Student: The target is a four helix bundle protein from Cyanobacteriota.

Its sequence: MDDSLQQQSFEFALSIVRLYKKLQARQELIISPQLLRSGTRIGLLIEEAFVAPVPQQSKQIDIAKQEARETYYWLRLLQASRLADVDVTPEITQVKQLLHLIAERESPRESSGKSSSKSSSKSLTTGN

The starting minibinder: RRLSDDDIDALTAAADRAFERLRSAAADALAAADDPSVSDDDVRRRIRRARRLPDVAQSLLLFADERSDEQYVRYLFQLGRLRRRYLQ

All structures and binding effects here, however plausible, are computed rather than measured.

The first trial makes two substitutions in the binder, Gln58Glu and Asp69Leu. Gln58 rests against target Leu36, while Asp69 touches target Val17 and forms salt bridges with target Arg18 and Lys21. What happens?

Tutor: The pair is predicted to destabilize the complex, and the variant cannot be placed reliably on the target. Removing a negative charge beside two positive side chains is a plausible cause, though this trial cannot separate the substitutions.

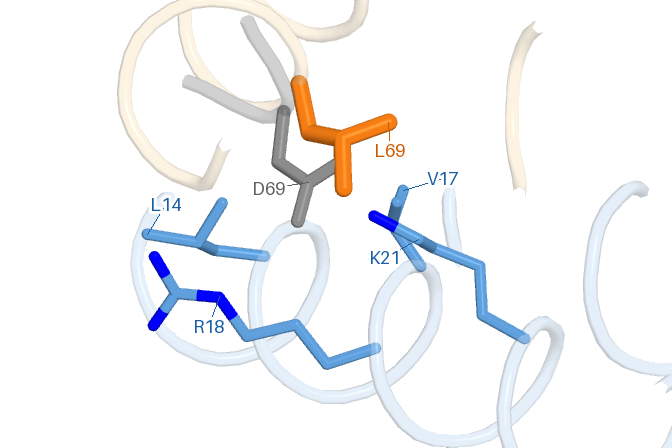
Asp69Leu laid onto the earlier pose, with the old side chain gray, the new one orange, and target Leu14, Val17, Arg18 and Lys21 blue. Throughout, dashed lines are the polar contacts of just the one model drawn; only those that persist from model to model count as bonds in the text.

Student: What about Asp69Leu alone, at that salt-bridging position in the binder's third helix?

Tutor: It ranks far worse than the start, again with no dependable pose. Leucine is close to aspartate in shape but cannot pair with target Arg18 or Lys21, which suggests that the charge matters here.

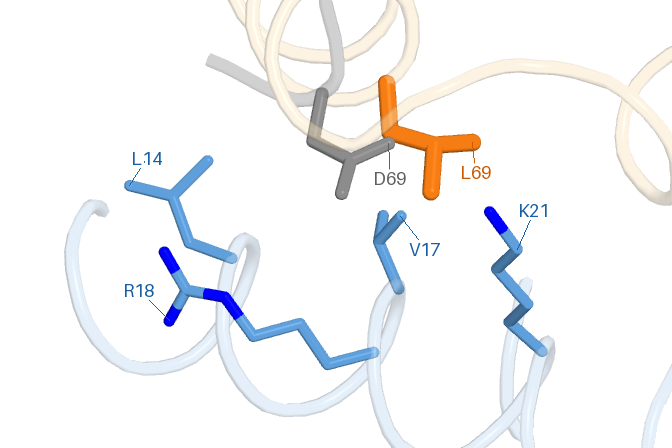
Asp69Leu beside target Leu14, Val17, Arg18 and Lys21.

Student: Nearby, binder Glu66 lies against target Arg18. How does Glu66Arg fare?

Tutor: It is expected to hurt. Its new contacts are uncertain, but placing one arginine beside another probably introduces repulsion.

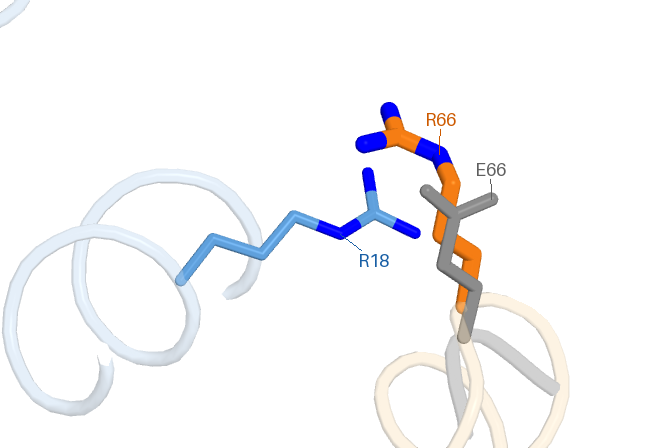
Glu66Arg next to target Arg18.

Student: The next trial combines Ala64Phe and Phe77Ile. Ala64, in a binder loop, hydrogen bonds through its backbone to target Lys21. Phe77, in the third helix, sits among target Phe10, Ala13, Gly43, Leu44 and Glu47.

Tutor: Together they are predicted to be very damaging, and no convincing arrangement emerges. The target's small Ala13 and Gly43 seem to leave a hollow that a flat ring fills better than a branched isoleucine. Added bulk in the loop could also contribute.

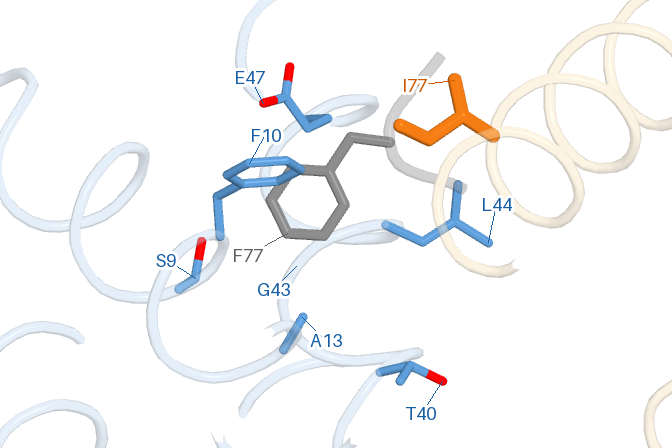
Phe77Ile among target Phe10, Ala13, Gly43, Leu44 and Glu47.

Student: And Ala64Gln with Glu66Tyr, where the original residues meet target Lys21 and Arg18, respectively?

Tutor: That variant ranks much worse, so the start remains the working design. Its placement is unresolved. Two larger side chains might crowd this basic patch, but neither can be blamed individually.

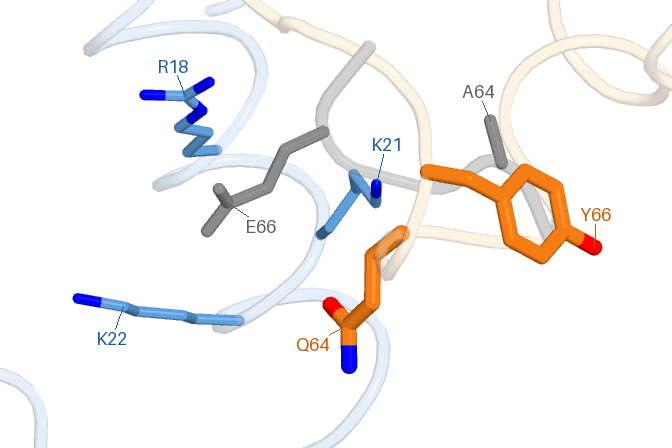
Ala64Gln and Glu66Tyr laid onto the earlier pose, near target Arg18, Lys21 and Lys22.

Student: Asp9Ala and Asp55Ala change the binder's first and second helices. Neither aspartate has a lasting contact with the target. What is the result?

Tutor: The pair is predicted to stabilize the complex greatly, and both substitutions enter the working design. The alanines make no steady target contact either, so contacts do not explain the gain. Alanine favors helices more than aspartate does, and may help the binder hold its shape. Removing negative charge could matter too, and the share of each substitution is unknown.

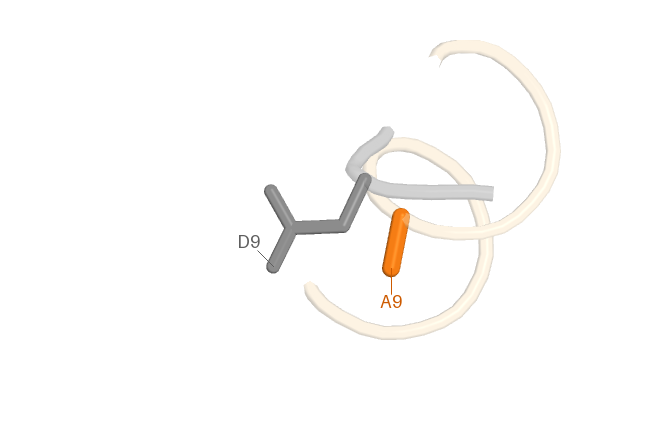
Asp9Ala, with the old binder laid onto the new pose and no target residue close enough to draw.

Student: On that background, what does Glu70Met do? Binder Glu70 leans on target Phe10 and Leu14.

Tutor: It is expected to hurt badly. Methionine keeps target Leu14 but loses Phe10. Elsewhere, despite some new packing, binder Asp69 loses its salt bridge to target Arg18, and binder Leu61 its backbone hydrogen bond to target Lys21. A greasier side chain may shift the binder enough to disturb those polar links.

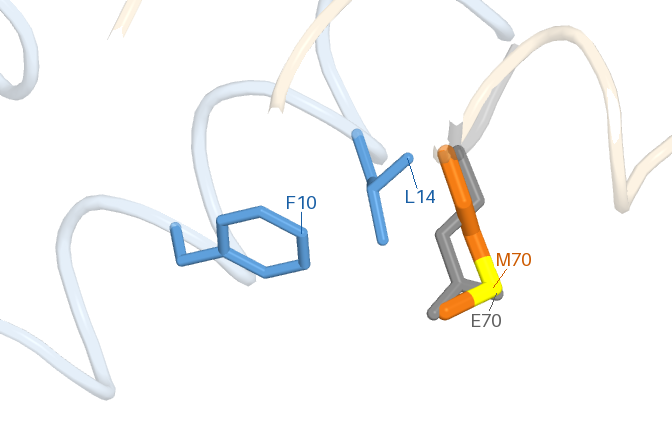
Glu70Met beside target Phe10 and Leu14.

Student: Next come Asp69Arg and Phe77Ile, changing both the partner of target Arg18 and Lys21 and the ring beside target Ala13 and Gly43.

Tutor: This ranks far worse than the working design, with no trustworthy pose. Reversing the charge probably turns attraction into repulsion, while isoleucine may underfill the hollow. Either or both could be responsible.

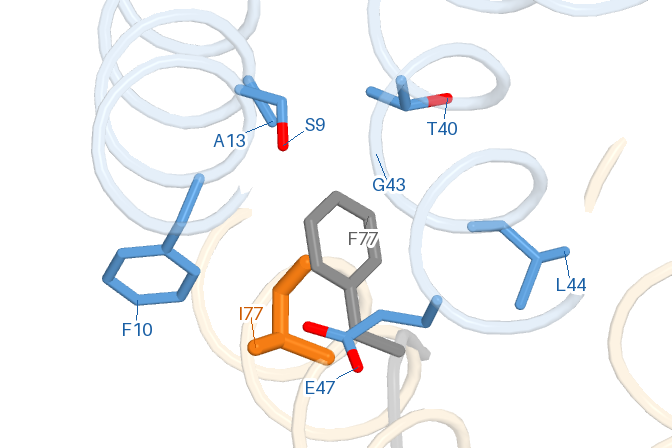
Phe77Ile facing target Phe10, Ala13, Gly43, Leu44 and Glu47.

Student: What if Asp69Leu is made with the two new alanines present? The aspartate still touches target Val17 and bridges to target Arg18 and Lys21.

Tutor: It is again predicted to be severely damaging, and the binder's position becomes uncertain. Whatever the alanines provide, it apparently cannot replace those salt bridges.

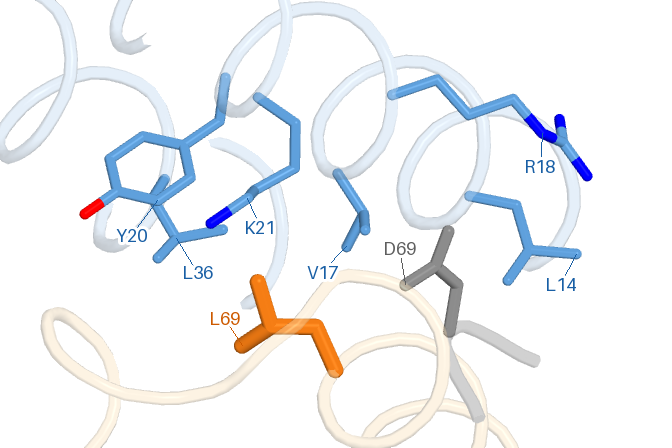
Asp69Leu near target Leu14, Val17, Arg18, Tyr20, Lys21 and Leu36.

Student: How about Phe77Trp alone, where phenylalanine contacts target Phe10, Ala13, Gly43, Leu44 and Glu47?

Tutor: It is predicted to destabilize the complex strongly. Tryptophan keeps most of those neighbors and adds a hydrogen bond to the backbone of target Thr40, but loses target Ala13. Binder Leu61 also loses its hydrogen bond to target Lys21, and binder Arg81 its packing against target Glu47. The larger ring probably cannot seat as snugly.

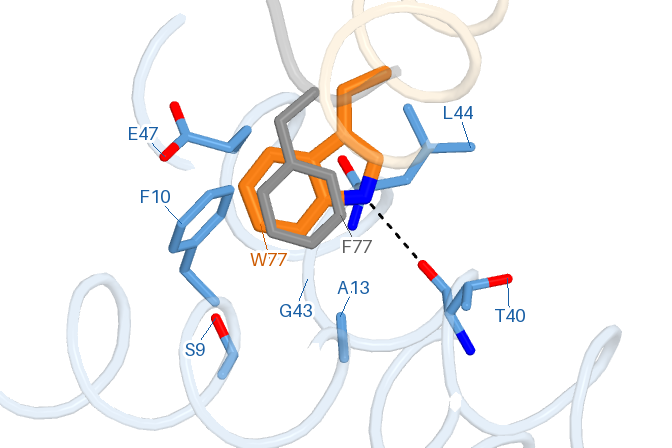
Phe77Trp among target Phe10, Ala13, Thr40, Gly43, Leu44 and Glu47.

Student: Farther along the third helix, binder Arg84 lies against target Glu48 and Val51. What follows from Arg84Tyr?

Tutor: It is predicted to be advantageous and joins the working design. Tyrosine retains target Glu48 and meets Ala52 and Gln60 in place of Val51. The arginine had no salt bridge to give up, so a broad, rigid ring may simply cover this surface better.

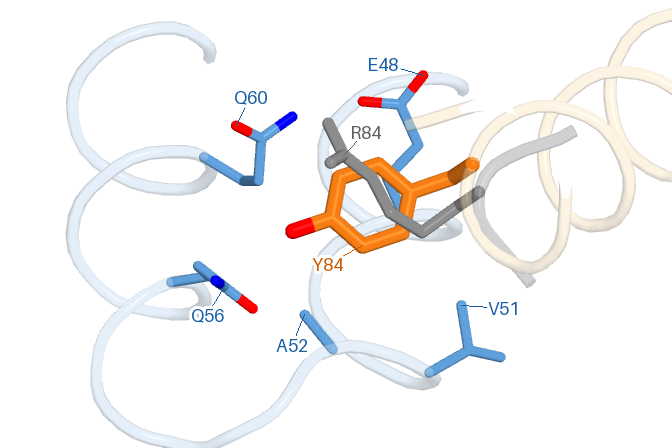
Arg84Tyr with target Glu48, Val51, Ala52, Gln56 and Gln60.

Student: Now Leu61Met comes with Phe77Tyr. Binder Leu61, in the loop, touches target Val17, Tyr20 and Lys21 and hydrogen bonds to that lysine. Binder Phe77 occupies the hollow by target Ala13 and Gly43.

Tutor: The combination ranks much worse, and its contacts cannot be assigned with confidence. Burying tyrosine's hydroxyl may be costly, but the more flexible methionine could also be at fault.

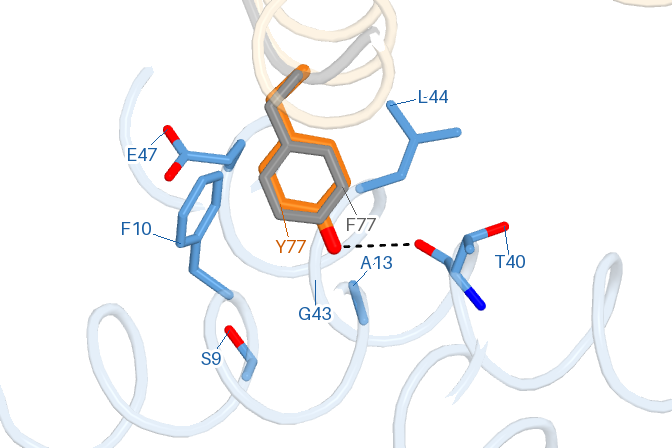
Phe77Tyr beside target Phe10, Ala13, Gly43, Leu44 and Glu47.

Student: One helical turn before binder Phe77, Val73 nestles against target Phe10, Ala13 and Leu14. What about Val73Phe?

Tutor: That is expected to hurt considerably. The ring leaves those partners for target Val17 and Thr40. Some contacts appear elsewhere, but binder Asp69 stops packing against target Val17 and Arg18, and binder Leu61 loses its hydrogen bond. The space seems sized for a small hydrophobic side chain.

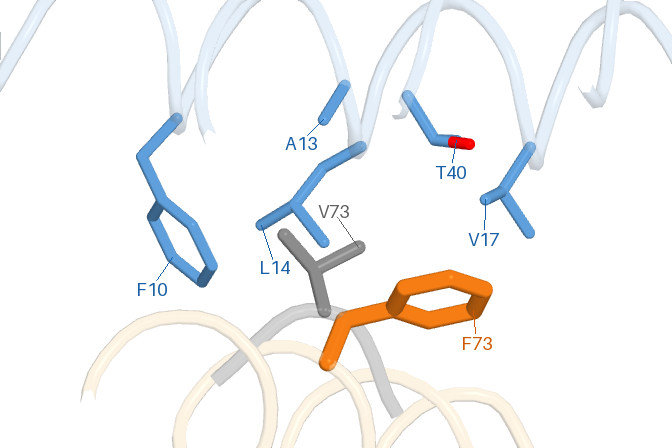
Val73Phe near target Phe10, Ala13, Leu14, Val17 and Thr40.

Student: Pro54, in the binder's second helix, makes no consistent contact with the target. How does Pro54Leu do?

Tutor: It is expected to help, and the working design takes it on. Leucine has no steady target partner either, although binder Leu76 gains contact with target Thr40 and binder Leu61 loses target Tyr20. The effect looks indirect: proline lacks the backbone hydrogen that helical bonding uses, so replacing it may steady the helix.

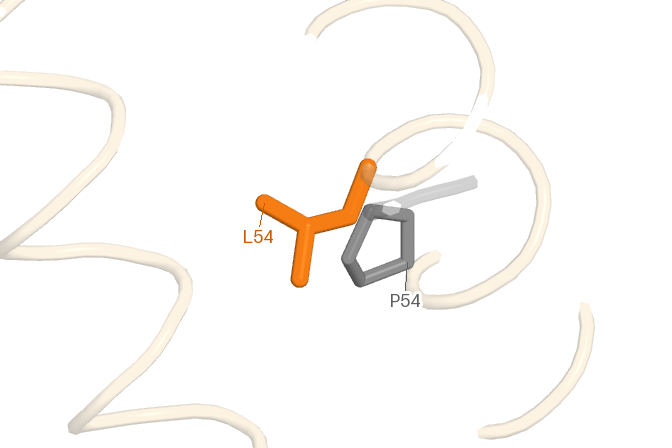
Pro54Leu, with no target residue near enough to be shown.

Student: What about Leu61Tyr with Phe77Asn? Binder Leu61 now meets target Val17 and Lys21, and binder Phe77 still lies between target Phe10, Ala13 and Leu44.

Tutor: They are predicted to be highly damaging, leaving no clear binding arrangement. Small, polar asparagine is probably a poor replacement for the ring, though the bulkier loop residue prevents a clean attribution.

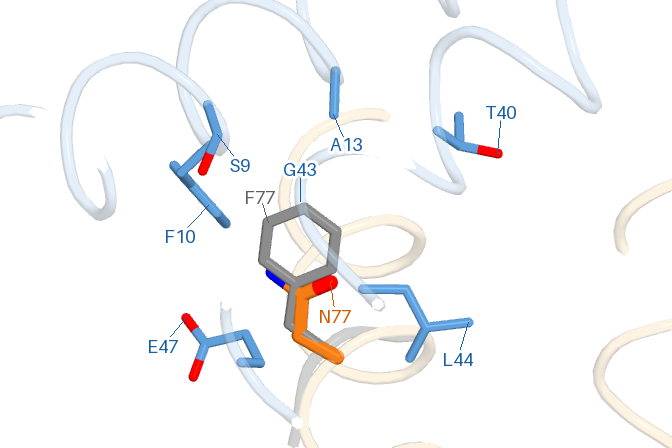
Phe77Asn among target Phe10, Ala13, Gly43, Leu44 and Glu47.

Student: In the working design, Glu66 hydrogen bonds through its backbone to target Arg18. What does Glu66Gln change?

Tutor: It is predicted to be tolerated, ranking about the same, and is not carried forward. Glutamine keeps the backbone bond and also rests against target Arg18, while binder Arg74 loses touch with target Phe10. Negative charge seems dispensable here, even though the positive arginine fares poorly.

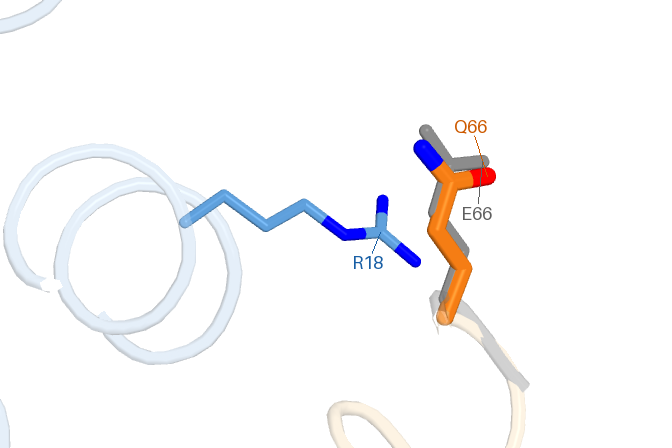
Glu66Gln beside target Arg18.

Student: Binder Asp65, in the loop, only grazes target Lys21. What happens with Asp65Trp?

Tutor: It ranks worse. Tryptophan reaches target Val17, Tyr20, Lys21 and Leu36, and its backbone hydrogen bonds to that lysine. However, binder Gln58 loses target Leu36, and binder Leu61 loses both target Val17 and its own bond to the lysine. The ring appears to gain its contacts by displacing its neighbors.

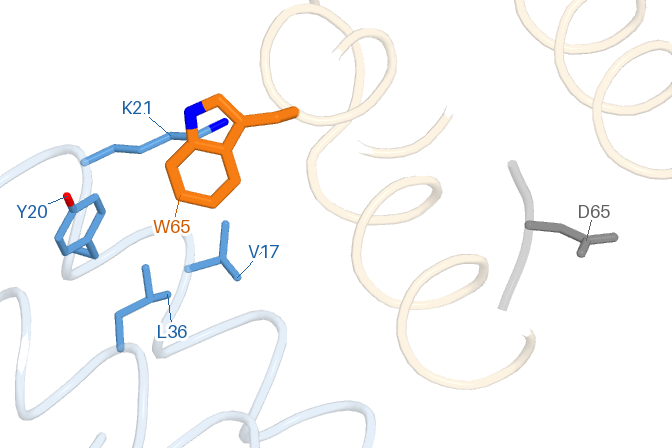
Asp65Trp near target Val17, Tyr20, Lys21 and Leu36, with the old binder laid onto the new pose.

Student: And Glu66Trp, at the position whose backbone bonds to target Arg18?

Tutor: It is predicted to destabilize the complex markedly. That bond disappears, and tryptophan merely brushes target Lys21, while binder Leu61 loses its packing and hydrogen bond there. Since glutamine is tolerated, bulk is a likelier cause than lost charge.

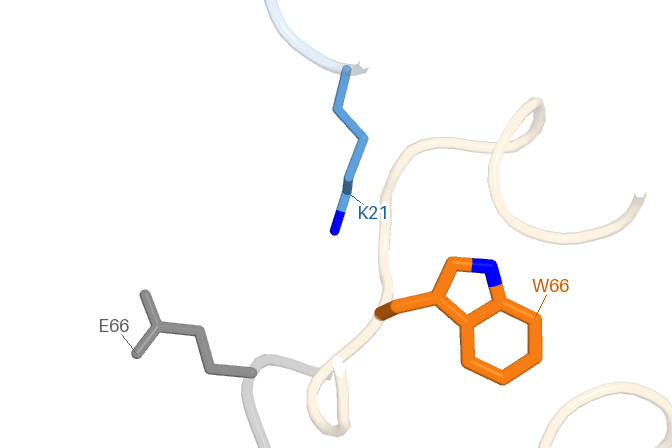
Glu66Trp near target Lys21, with the old binder laid onto the new pose.

Student: Which design ranks best overall?

Tutor: The one carrying Asp9Ala, Pro54Leu, Asp55Ala and Arg84Tyr. It ranks far better than the start, and its interface is predicted with confidence.

Its sequence: RRLSDDDIAALTAAADRAFERLRSAAADALAAADDPSVSDDDVRRRIRRARRLLAVAQSLLLFADERSDEQYVRYLFQLGRLRYRYLQ

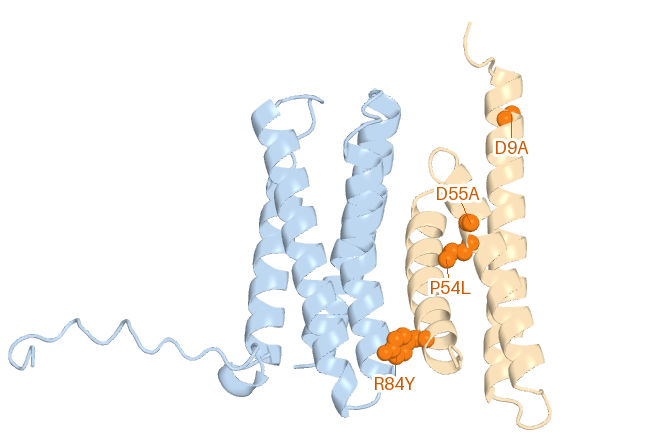
The whole final complex, with the target pale blue, the binder pale orange, and side chains that differ from the start as orange spheres.

Student: So what does this target want from a binder?

Tutor: The predictions favor a helix with closely fitted hydrophobic residues flanked by charged ones. On the binder, that means a small valine at 73 and phenylalanine at 77, together covering target Phe10, Ala13, Leu14, Gly43 and Leu44. They favor aspartate at 69 to pair with target Arg18 and Lys21, glutamate over methionine at 70, and tyrosine over arginine at 84. Position 66 accepts glutamate or glutamine. Binder Arg81 and Arg83 form modelled salt bridges with target Glu47 and Glu48, though no trial tests them.

The binder's loop should probably keep the backbones of Leu61 and Ala64 within reach of target Lys21, since several poorly ranked variants lose the Leu61 bond. The predictions argue against removing the charge at binder position 69, placing arginine at 66, or adding aromatic bulk at 65, 66, 73 or 77, even when new contacts appear. Away from direct contact, they favor residues that suit a helix: leucine at 54, and the alanines at 9 and 55 taken together.